Interviewer: A lone methionine sits among the polar and aliphatic side chains of this site. It belongs to the target, a DUF3368 domain-containing protein from Aquiflexum.

The target sequence is MKVVADSSVLVGFLALGKIEILTEFFYQILIPESVYEELQSLKNYGYDLGPISHGSFIVAECRNKTAVNELIKVLDIGESESIIISMERSADLLLIDEKKGRKIAENLGIKITGILGLLIKAKIEGKIDSLKSEIEVLKEKLNFRLDDKLVNYALRQVGEL

The starting binder is MEEDDEIDEEELAKIFIRIVKSFLREFLESGDPDKARQAISLFFAFLKLSIIAIKFLEEREKQ

Predicted complex (target, then binder):
């Protein structure tokens, strides 16, 4: 499965120390150039980016800059590049959490998932012990804002609520 | 239905059309058939969006 990853999903899994779960799910993970540059700045805050050197991760340049410039009118650069690269590379899935970016991607016919969907899959496949624990780490380390209704739904899907 | 609905369907359609135009231009400049395929895929996404937007507006007019 070839996927494109927006920054929030990658930062989330780096903060969990579980980036290898993504390489178990997806044989190719495209990282837009703007997202990759954002991740590089995390080295200044002590993040170990060594796991992103895995051969499944590929930094991808967006070729259609004009299309990106249309999307940046309503999205940030990372989300905009993620969407356009998904179309350019015929990605099977876009990993994205921001609500407006998710809506636009779906309207363009791009299949999406976010960090909660990936953690649900990880719990179901036995790759994590507790979905609740991973969510708490995200909230503590990143001030990751997750809708309580979405969190409760996710916990019910795995029998932790 | 929250803050994420602040982009109206007309503005999104204009963005889509400009993106379609851009991918078509890339095809015309390069001759790369993958650019044509991308433009065609975007056109079908635009058509689906337009149908949804028309139905949504018709339902709002009945309220």
């Amino acid at each position: 499965m070839k996927v494109v990853a927006d920054s929030s999903v990658l930062v989330g899994f780096l903060a969990l120390g579980k980036i290898e779960i993504l390489t178990e799910f997806f044989y190719q993970i495209l990282i837009p150039e703007s997202v990759y540059e954002e991740l590089q700045s995390l080295k200044n805050y002590g993040y170990d980016l060594g796991p992103i050197s895995h051969g499944s991760f590929i930094v991808a340049e967006c070729r259609n800059k004009t299309a990106v410039n249309e999307l940046i009118k309503v999205l940030d650069i990372g989300e905009s590049e993620s969407i356009i690269i998904s179309m350019e590379r015929s990605a099977d899935l876009l990993l994205i959490d921001e609500k407006k970016g998710r809506k636009i991607a779906e309207n363009l016919g791009i299949k999406i998932t976010g960090i909660l969907g990936l953690l649900i899959k990880a719990k179901i496949e036995g790759k994590i012990d507790s979905l609740k624990s991973e969510i708490e780490v995200l909230k503590e380390k990143l001030n990751f804002r997750l809708d309580d209704k979405l969190v409760n739904y996710a916990l019910r899907q795995v029998g932790e609520l | 239905m929250e803050e994420d609905d602040e982009i109206d369907e007309e503005e999104l359609a204009k963005i889509f059309i400009r993106i379609v135009k851009s991918f078509l231009r890339e095809f015309l400049e390069s001759g790369d058939p993958d650019k044509a395929r991308q433009a065609i895929s975007l056109f079908f996404a635009f058509l689906k969006l337009s149908i949804i937007a028309i139905k949504f507006l018709e339902e709002r007019e009945k309220q």

How do they meet?

Designer: Every structure and outcome here is computed, not measured. The binder has an acidic opening loop and two helices. The loop lies along the target's Lys99, Lys100 and Lys103. The first helix covers the target's Leu71, Val74, Ile104 and Leu108, while the second reaches that methionine, Met87.

Interviewer: The first step combines L12A, I19F and K35E in the binder. What happens?

Designer: Predicted affinity decreases, and no reliable binding pose emerges. Originally, Leu12 touches the target's Ile104, Ile19 rests against Ala67, Glu70 and Leu71, and Lys35 sits near the similarly charged Arg63. Alanine may leave a gap, or phenylalanine may crowd its neighbors, but the three effects can't be separated.

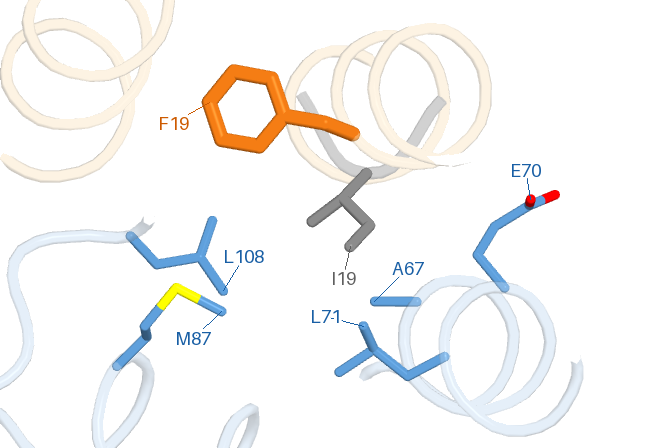
I19F near the target's Ala67, Glu70 and Leu71, with the variant overlaid on the earlier pose, the old side chain gray, the new one orange and target residues blue. Only one of the repeated predictions is pictured each time, with dashes for its possible hydrogen bonds; a bond that most other predictions lack is treated as absent in the text.

Interviewer: What about I7V, in the opening loop?

Designer: Predicted affinity holds level. Ile7 touches the target's Lys100 and Ile104, whereas valine touches Lys100 and Val74. One hydrophobic contact seems to replace another, and isoleucine stays.

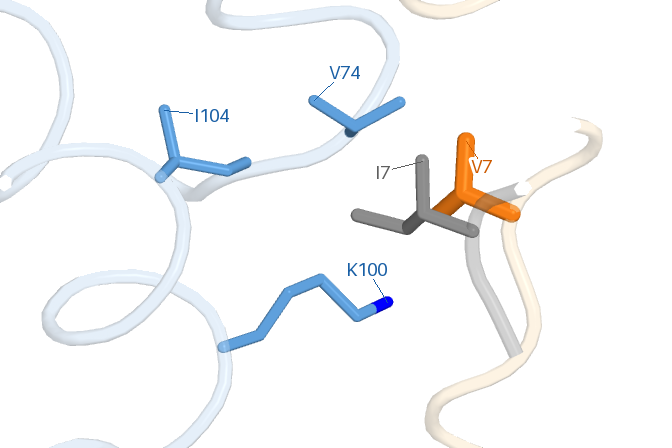
I7V with the target's Val74, Lys100 and Ile104.

Interviewer: And A45V, in the second helix?

Designer: It is predicted to be harmless. Ala45 only grazes the target's Asn107 and Leu108. Valine settles against Leu108, but the closer contact brings no clear gain, so it isn't kept.

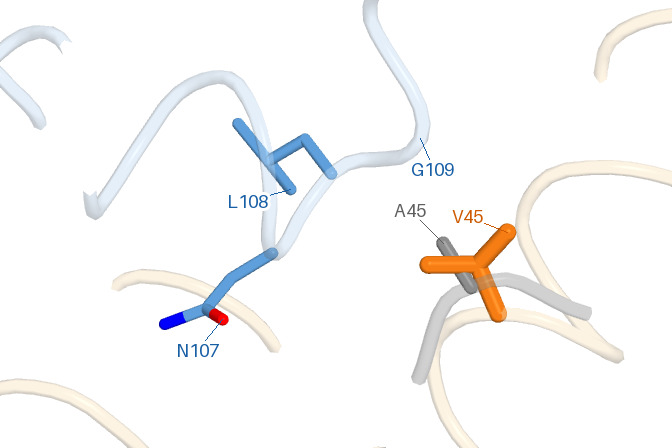
A45V beside the target's Asn107 and Leu108.

Interviewer: How does R37T fare, in the same helix?

Designer: Predicted affinity is essentially unchanged. Arg37 hydrogen-bonds to the target's Ser90, while the shorter threonine makes no lasting contact. That bond appears dispensable, though arginine remains.

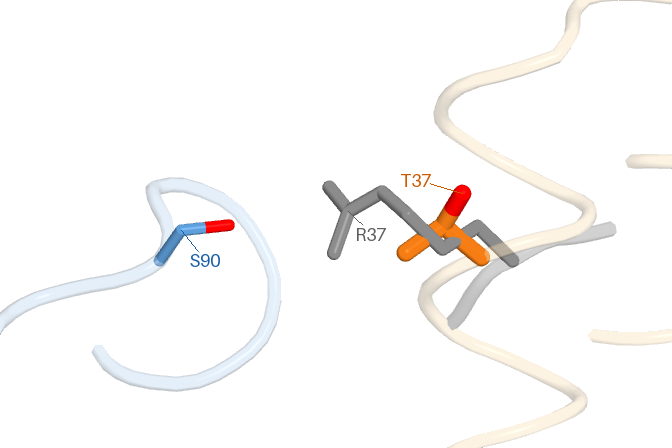
R37T near the target's Ser90.

Interviewer: What does I15T do in the first helix?

Designer: The mutation is predicted to be harmful, leaving the binder without a dependable placement. Ile15 lies against the target's Val74 and Glu70. Threonine is smaller and adds a hydroxyl, which probably suits that greasy contact poorly. The starting binder is still the best design so far.

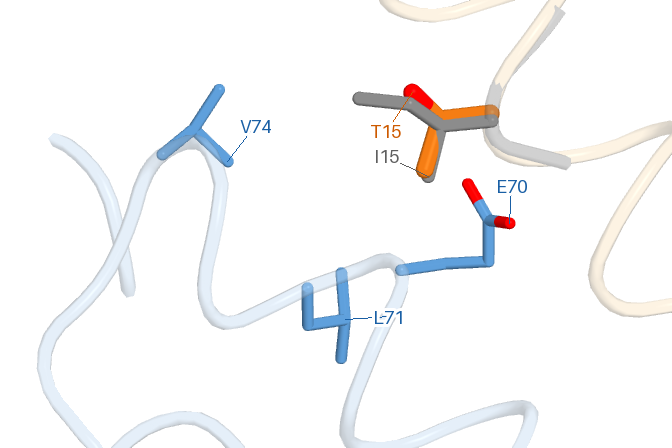
I15T with the target's Glu70, Leu71 and Val74.

Interviewer: Suppose E2H, E26H and Q38R come together.

Designer: Predicted affinity falls, and the docking becomes uncertain. Beforehand, Glu2 forms a salt bridge with the target's Lys99, Glu26 touches Asn64, and Gln38 hydrogen-bonds to the backbone of Glu88. The set removes two negative charges and adds a long, positive side chain. No single mutation can be blamed, and all are dropped.

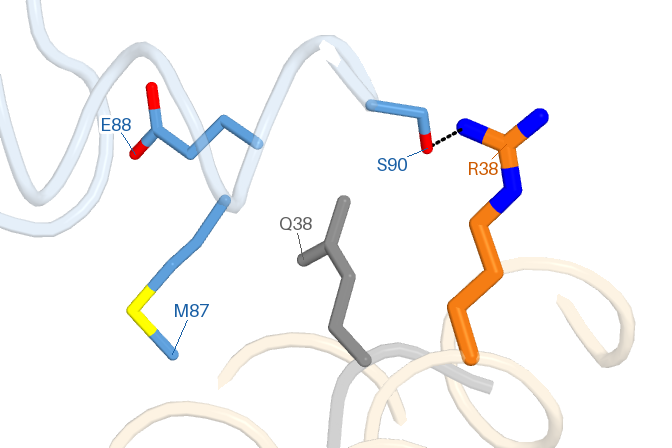
Q38R near the target's Met87, Glu88 and Ser90.

Interviewer: What about E2Q alone?

Designer: It is predicted to be harmless. Neutral glutamine gives up the salt bridge to the target's Lys99 and finds no steady partner. An exposed charge pair at a chain end may be worth little.

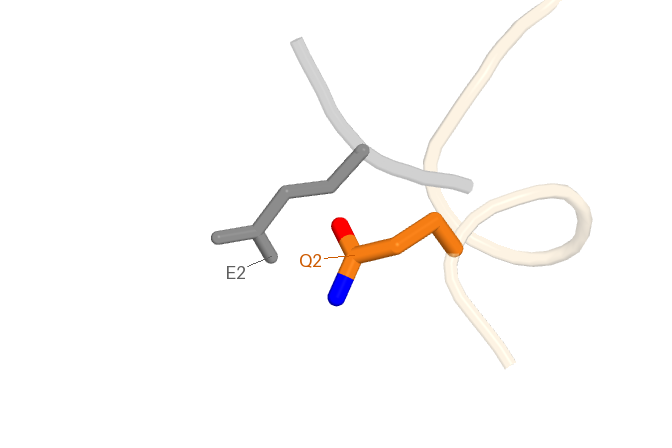
E2Q, with the old binder overlaid on the new pose and no target residue close enough to draw.

Interviewer: And an aromatic ring there, E2F?

Designer: Again, predicted affinity hardly moves. Phenylalanine also loses the bridge and gains no stable contact. Two such different replacements suggest a tolerant position, and Glu2 stays.

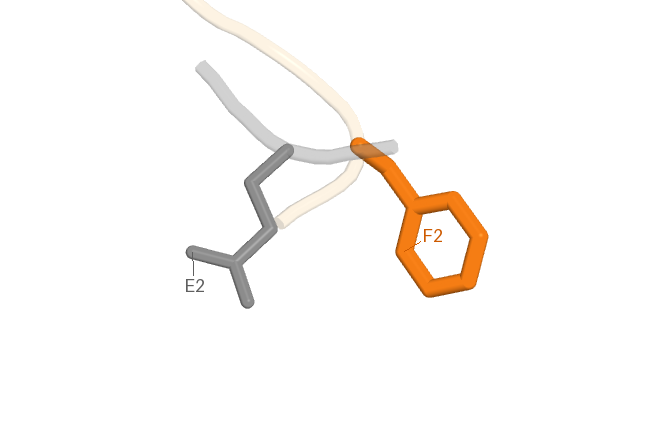
E2F, with the old binder superimposed on the new pose and no target residue within drawing range.

Interviewer: What comes of L12M, in the first helix?

Designer: The prediction is neutral. Flexible methionine keeps leucine's contact with the target's Ile104 and also reaches Val74. Elsewhere, the binder's Phe23 picks up Ile84 while Ile7 loses Ile104. These shifts may cancel, and the mutation isn't adopted at this step.

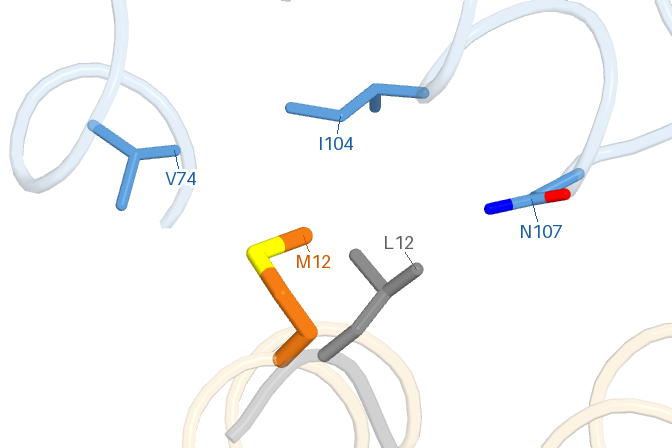
L12M among the target's Val74, Ile104 and Asn107.

Interviewer: How about D4W, I15L and E26Q together?

Designer: They are predicted to be harmful, with no convincing bound arrangement, and are discarded. Asp4 only brushes the target's Lys99, Ile15 meets Glu70 and Val74, and Glu26 meets Asn64. Leucine's different branching might fit poorly, but the bulky tryptophan or the lost charges could equally be responsible.

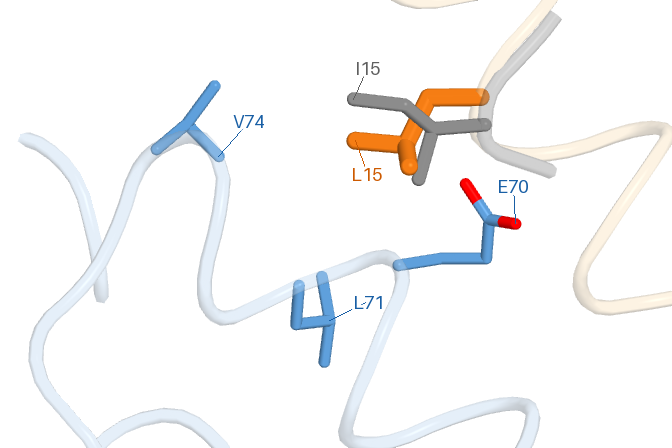
I15L beside the target's Glu70, Leu71 and Val74.

Interviewer: What happens with K35V, in the second helix?

Designer: Predicted affinity increases, making this the best design so far. Lys35 puts a positive charge near the target's Arg63, whereas uncharged valine just skims it. The binder's Glu26 now forms a salt bridge with Arg63 and leaves Asn64, while Leu49 loses Asn107. Relief of repulsion is a plausible explanation. K35E removes that positive charge too, but its two companion mutations may have masked any benefit.

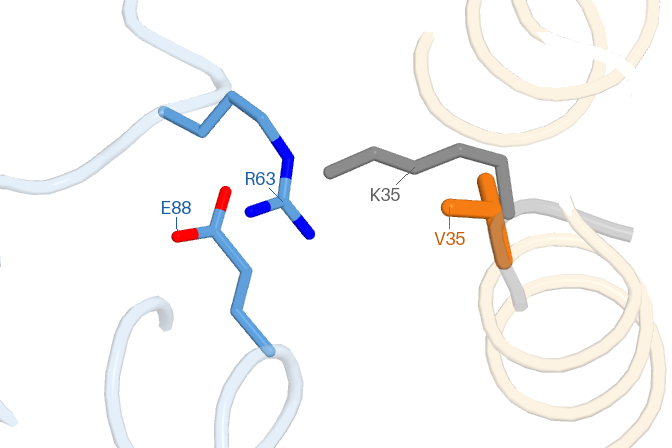
K35V near the target's Arg63 and Glu88.

Interviewer: With Val35 in place, what does S22H do?

Designer: It lowers predicted affinity, and the model can't settle on a pose. Ser22, in the first helix, hydrogen-bonds to the target's Asn64 and nestles against Thr66. A histidine ring is probably too large for that spot, so serine stays.

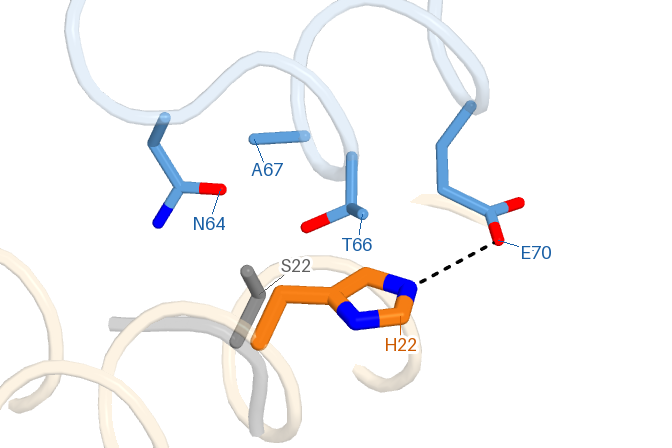
S22H with the target's Asn64, Thr66 and Ala67.

Interviewer: And L42A, in the second helix?

Designer: That is predicted to be helpful, and it joins Val35 in the best design so far. Leu42 presses against the target's Met87, while alanine makes only slight contact with Met87 and Leu108. The binder's Phe23 shifts from Glu88 to Met87, and Gln38 loses its hydrogen bond to the Glu88 backbone. Trimming the leucine may let the aromatic ring reach the methionine, a well-matched hydrophobic partner.

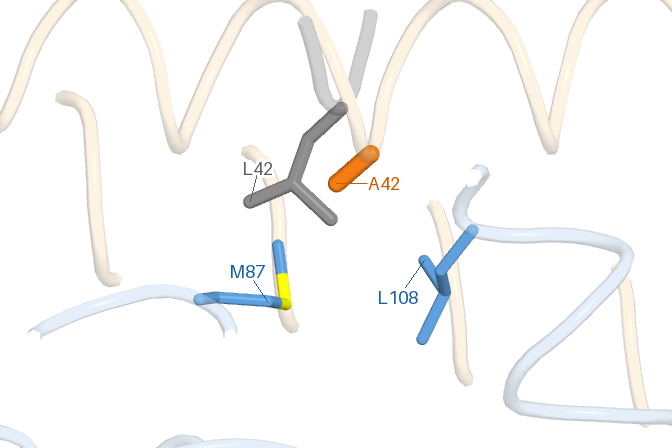
L42A near the target's Met87 and Leu108.

Interviewer: Back in the loop, how does I7L do?

Designer: Predicted affinity stays about the same. Ile7 now touches the target's Val74, Lys100 and Ile104, and leucine trades Ile104 for Lys103. As with valine, another aliphatic side chain seems to serve equally well. Isoleucine is retained.

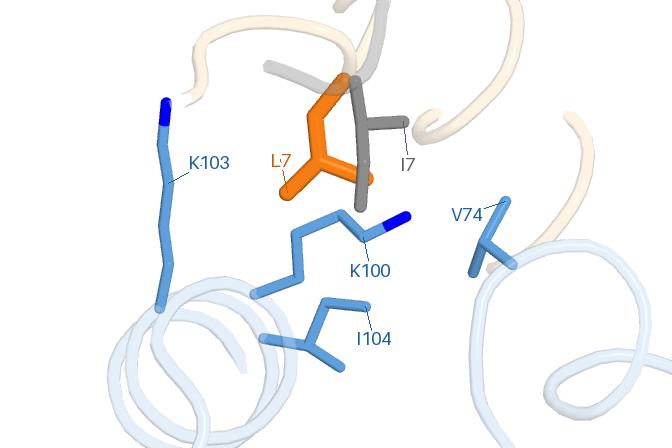
I7L among the target's Val74, Lys100, Lys103 and Ile104.

Interviewer: What about L12M, R18Q and S22A together, all in the first helix?

Designer: Predicted affinity rises, and all three enter the best design so far. Met12 extends leucine's Ile104 contact to the target's Lys103 and Asn107. Gln18 still touches Glu70, without arginine's positive charge near Lys73. Ala22 hydrogen-bonds to Asn64 through the backbone, keeps Thr66 and adds Ala67. The binder's Ile7 gains a backbone hydrogen bond with Lys103, although Ile19 loses Ala67 and Glu70, and Phe23 loses Ala67.

Less repulsion and a snugger fit could both contribute. L12M alone is neutral in the starting binder, and no mutation here can take individual credit.

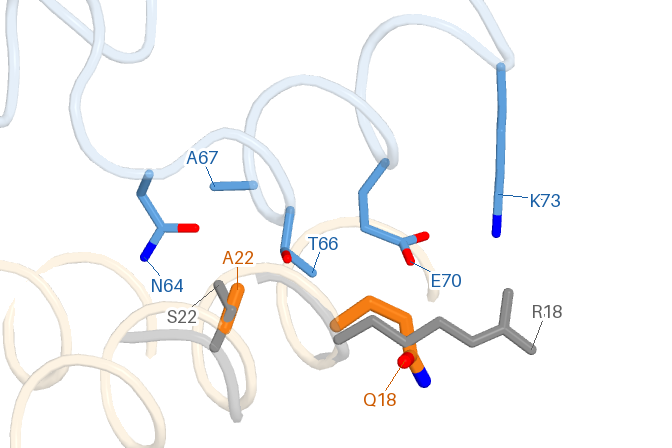
S22A and R18Q facing the target's Asn64, Thr66, Ala67, Glu70 and Lys73.

Interviewer: And F16L with A39V and E61R?

Designer: The combination is predicted to be harmful and is set aside. Phe16, in the first helix, spans the target's Ile104, Asn107 and Leu108, but leucine reaches only Leu108. The binder's Ile7 also loses Val74, though Glu6 gains a salt bridge with Lys103 and Phe23 meets Ile84. Positions 39 and 61, in the second helix, make no steady target contact before or after. Losing the ring is the likeliest cause, but the others could act through the fold.

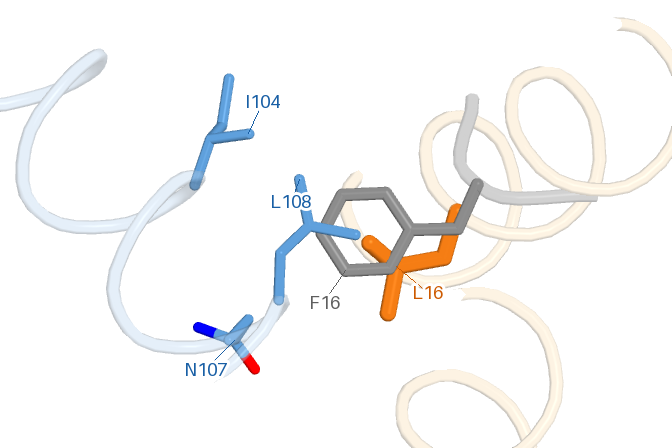
F16L against the target's Ile104, Asn107 and Leu108.

Interviewer: Which design is best overall?

Designer: The one carrying L12M, R18Q, S22A, K35V and L42A. Its predicted binding is far better than the starting binder's, and its modelled interface is confident.

Its sequence is MEEDDEIDEEEMAKIFIQIVKAFLREFLESGDPDVARQAISAFFAFLKLSIIAIKFLEEREKQ

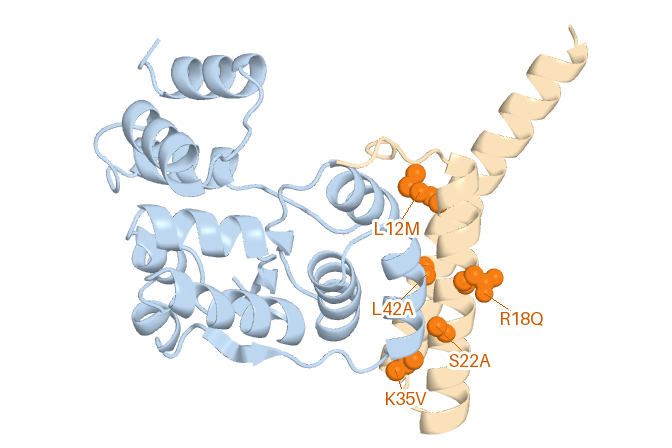
The final complex, with the target pale blue, the binder pale orange and side chains that differ from the start as orange spheres.

Interviewer: What does this target want from a binder?

Designer: The predictions favor a hydrophobic face along the first helix. The binder's Met12 and Phe16 cover the target's Ile104 and Asn107, with Phe16 extending to Leu108. Ile15 meets Val74, Ile19 meets Leu71, and Phe23 meets Met87. Position 7 accepts several aliphatic side chains, while the charges at positions 2 and 37 seem optional.

Small residues are favored at binder position 22, against the target's Asn64, Thr66 and Ala67, and at 42, beside Met87. Neutral residues suit position 35 and possibly 18, near the target's Arg63 and Lys73. Polar contacts complete the final model: the binder's Asp32 pairs with Arg63, Glu26 hydrogen-bonds to Asn64, and Gln38 again bonds to the Glu88 backbone.

The predictions argue against a small polar residue at binder position 15, bulk at 22 or 42, a positive charge facing the target's Arg63 and, less certainly, giving up the ring at 16.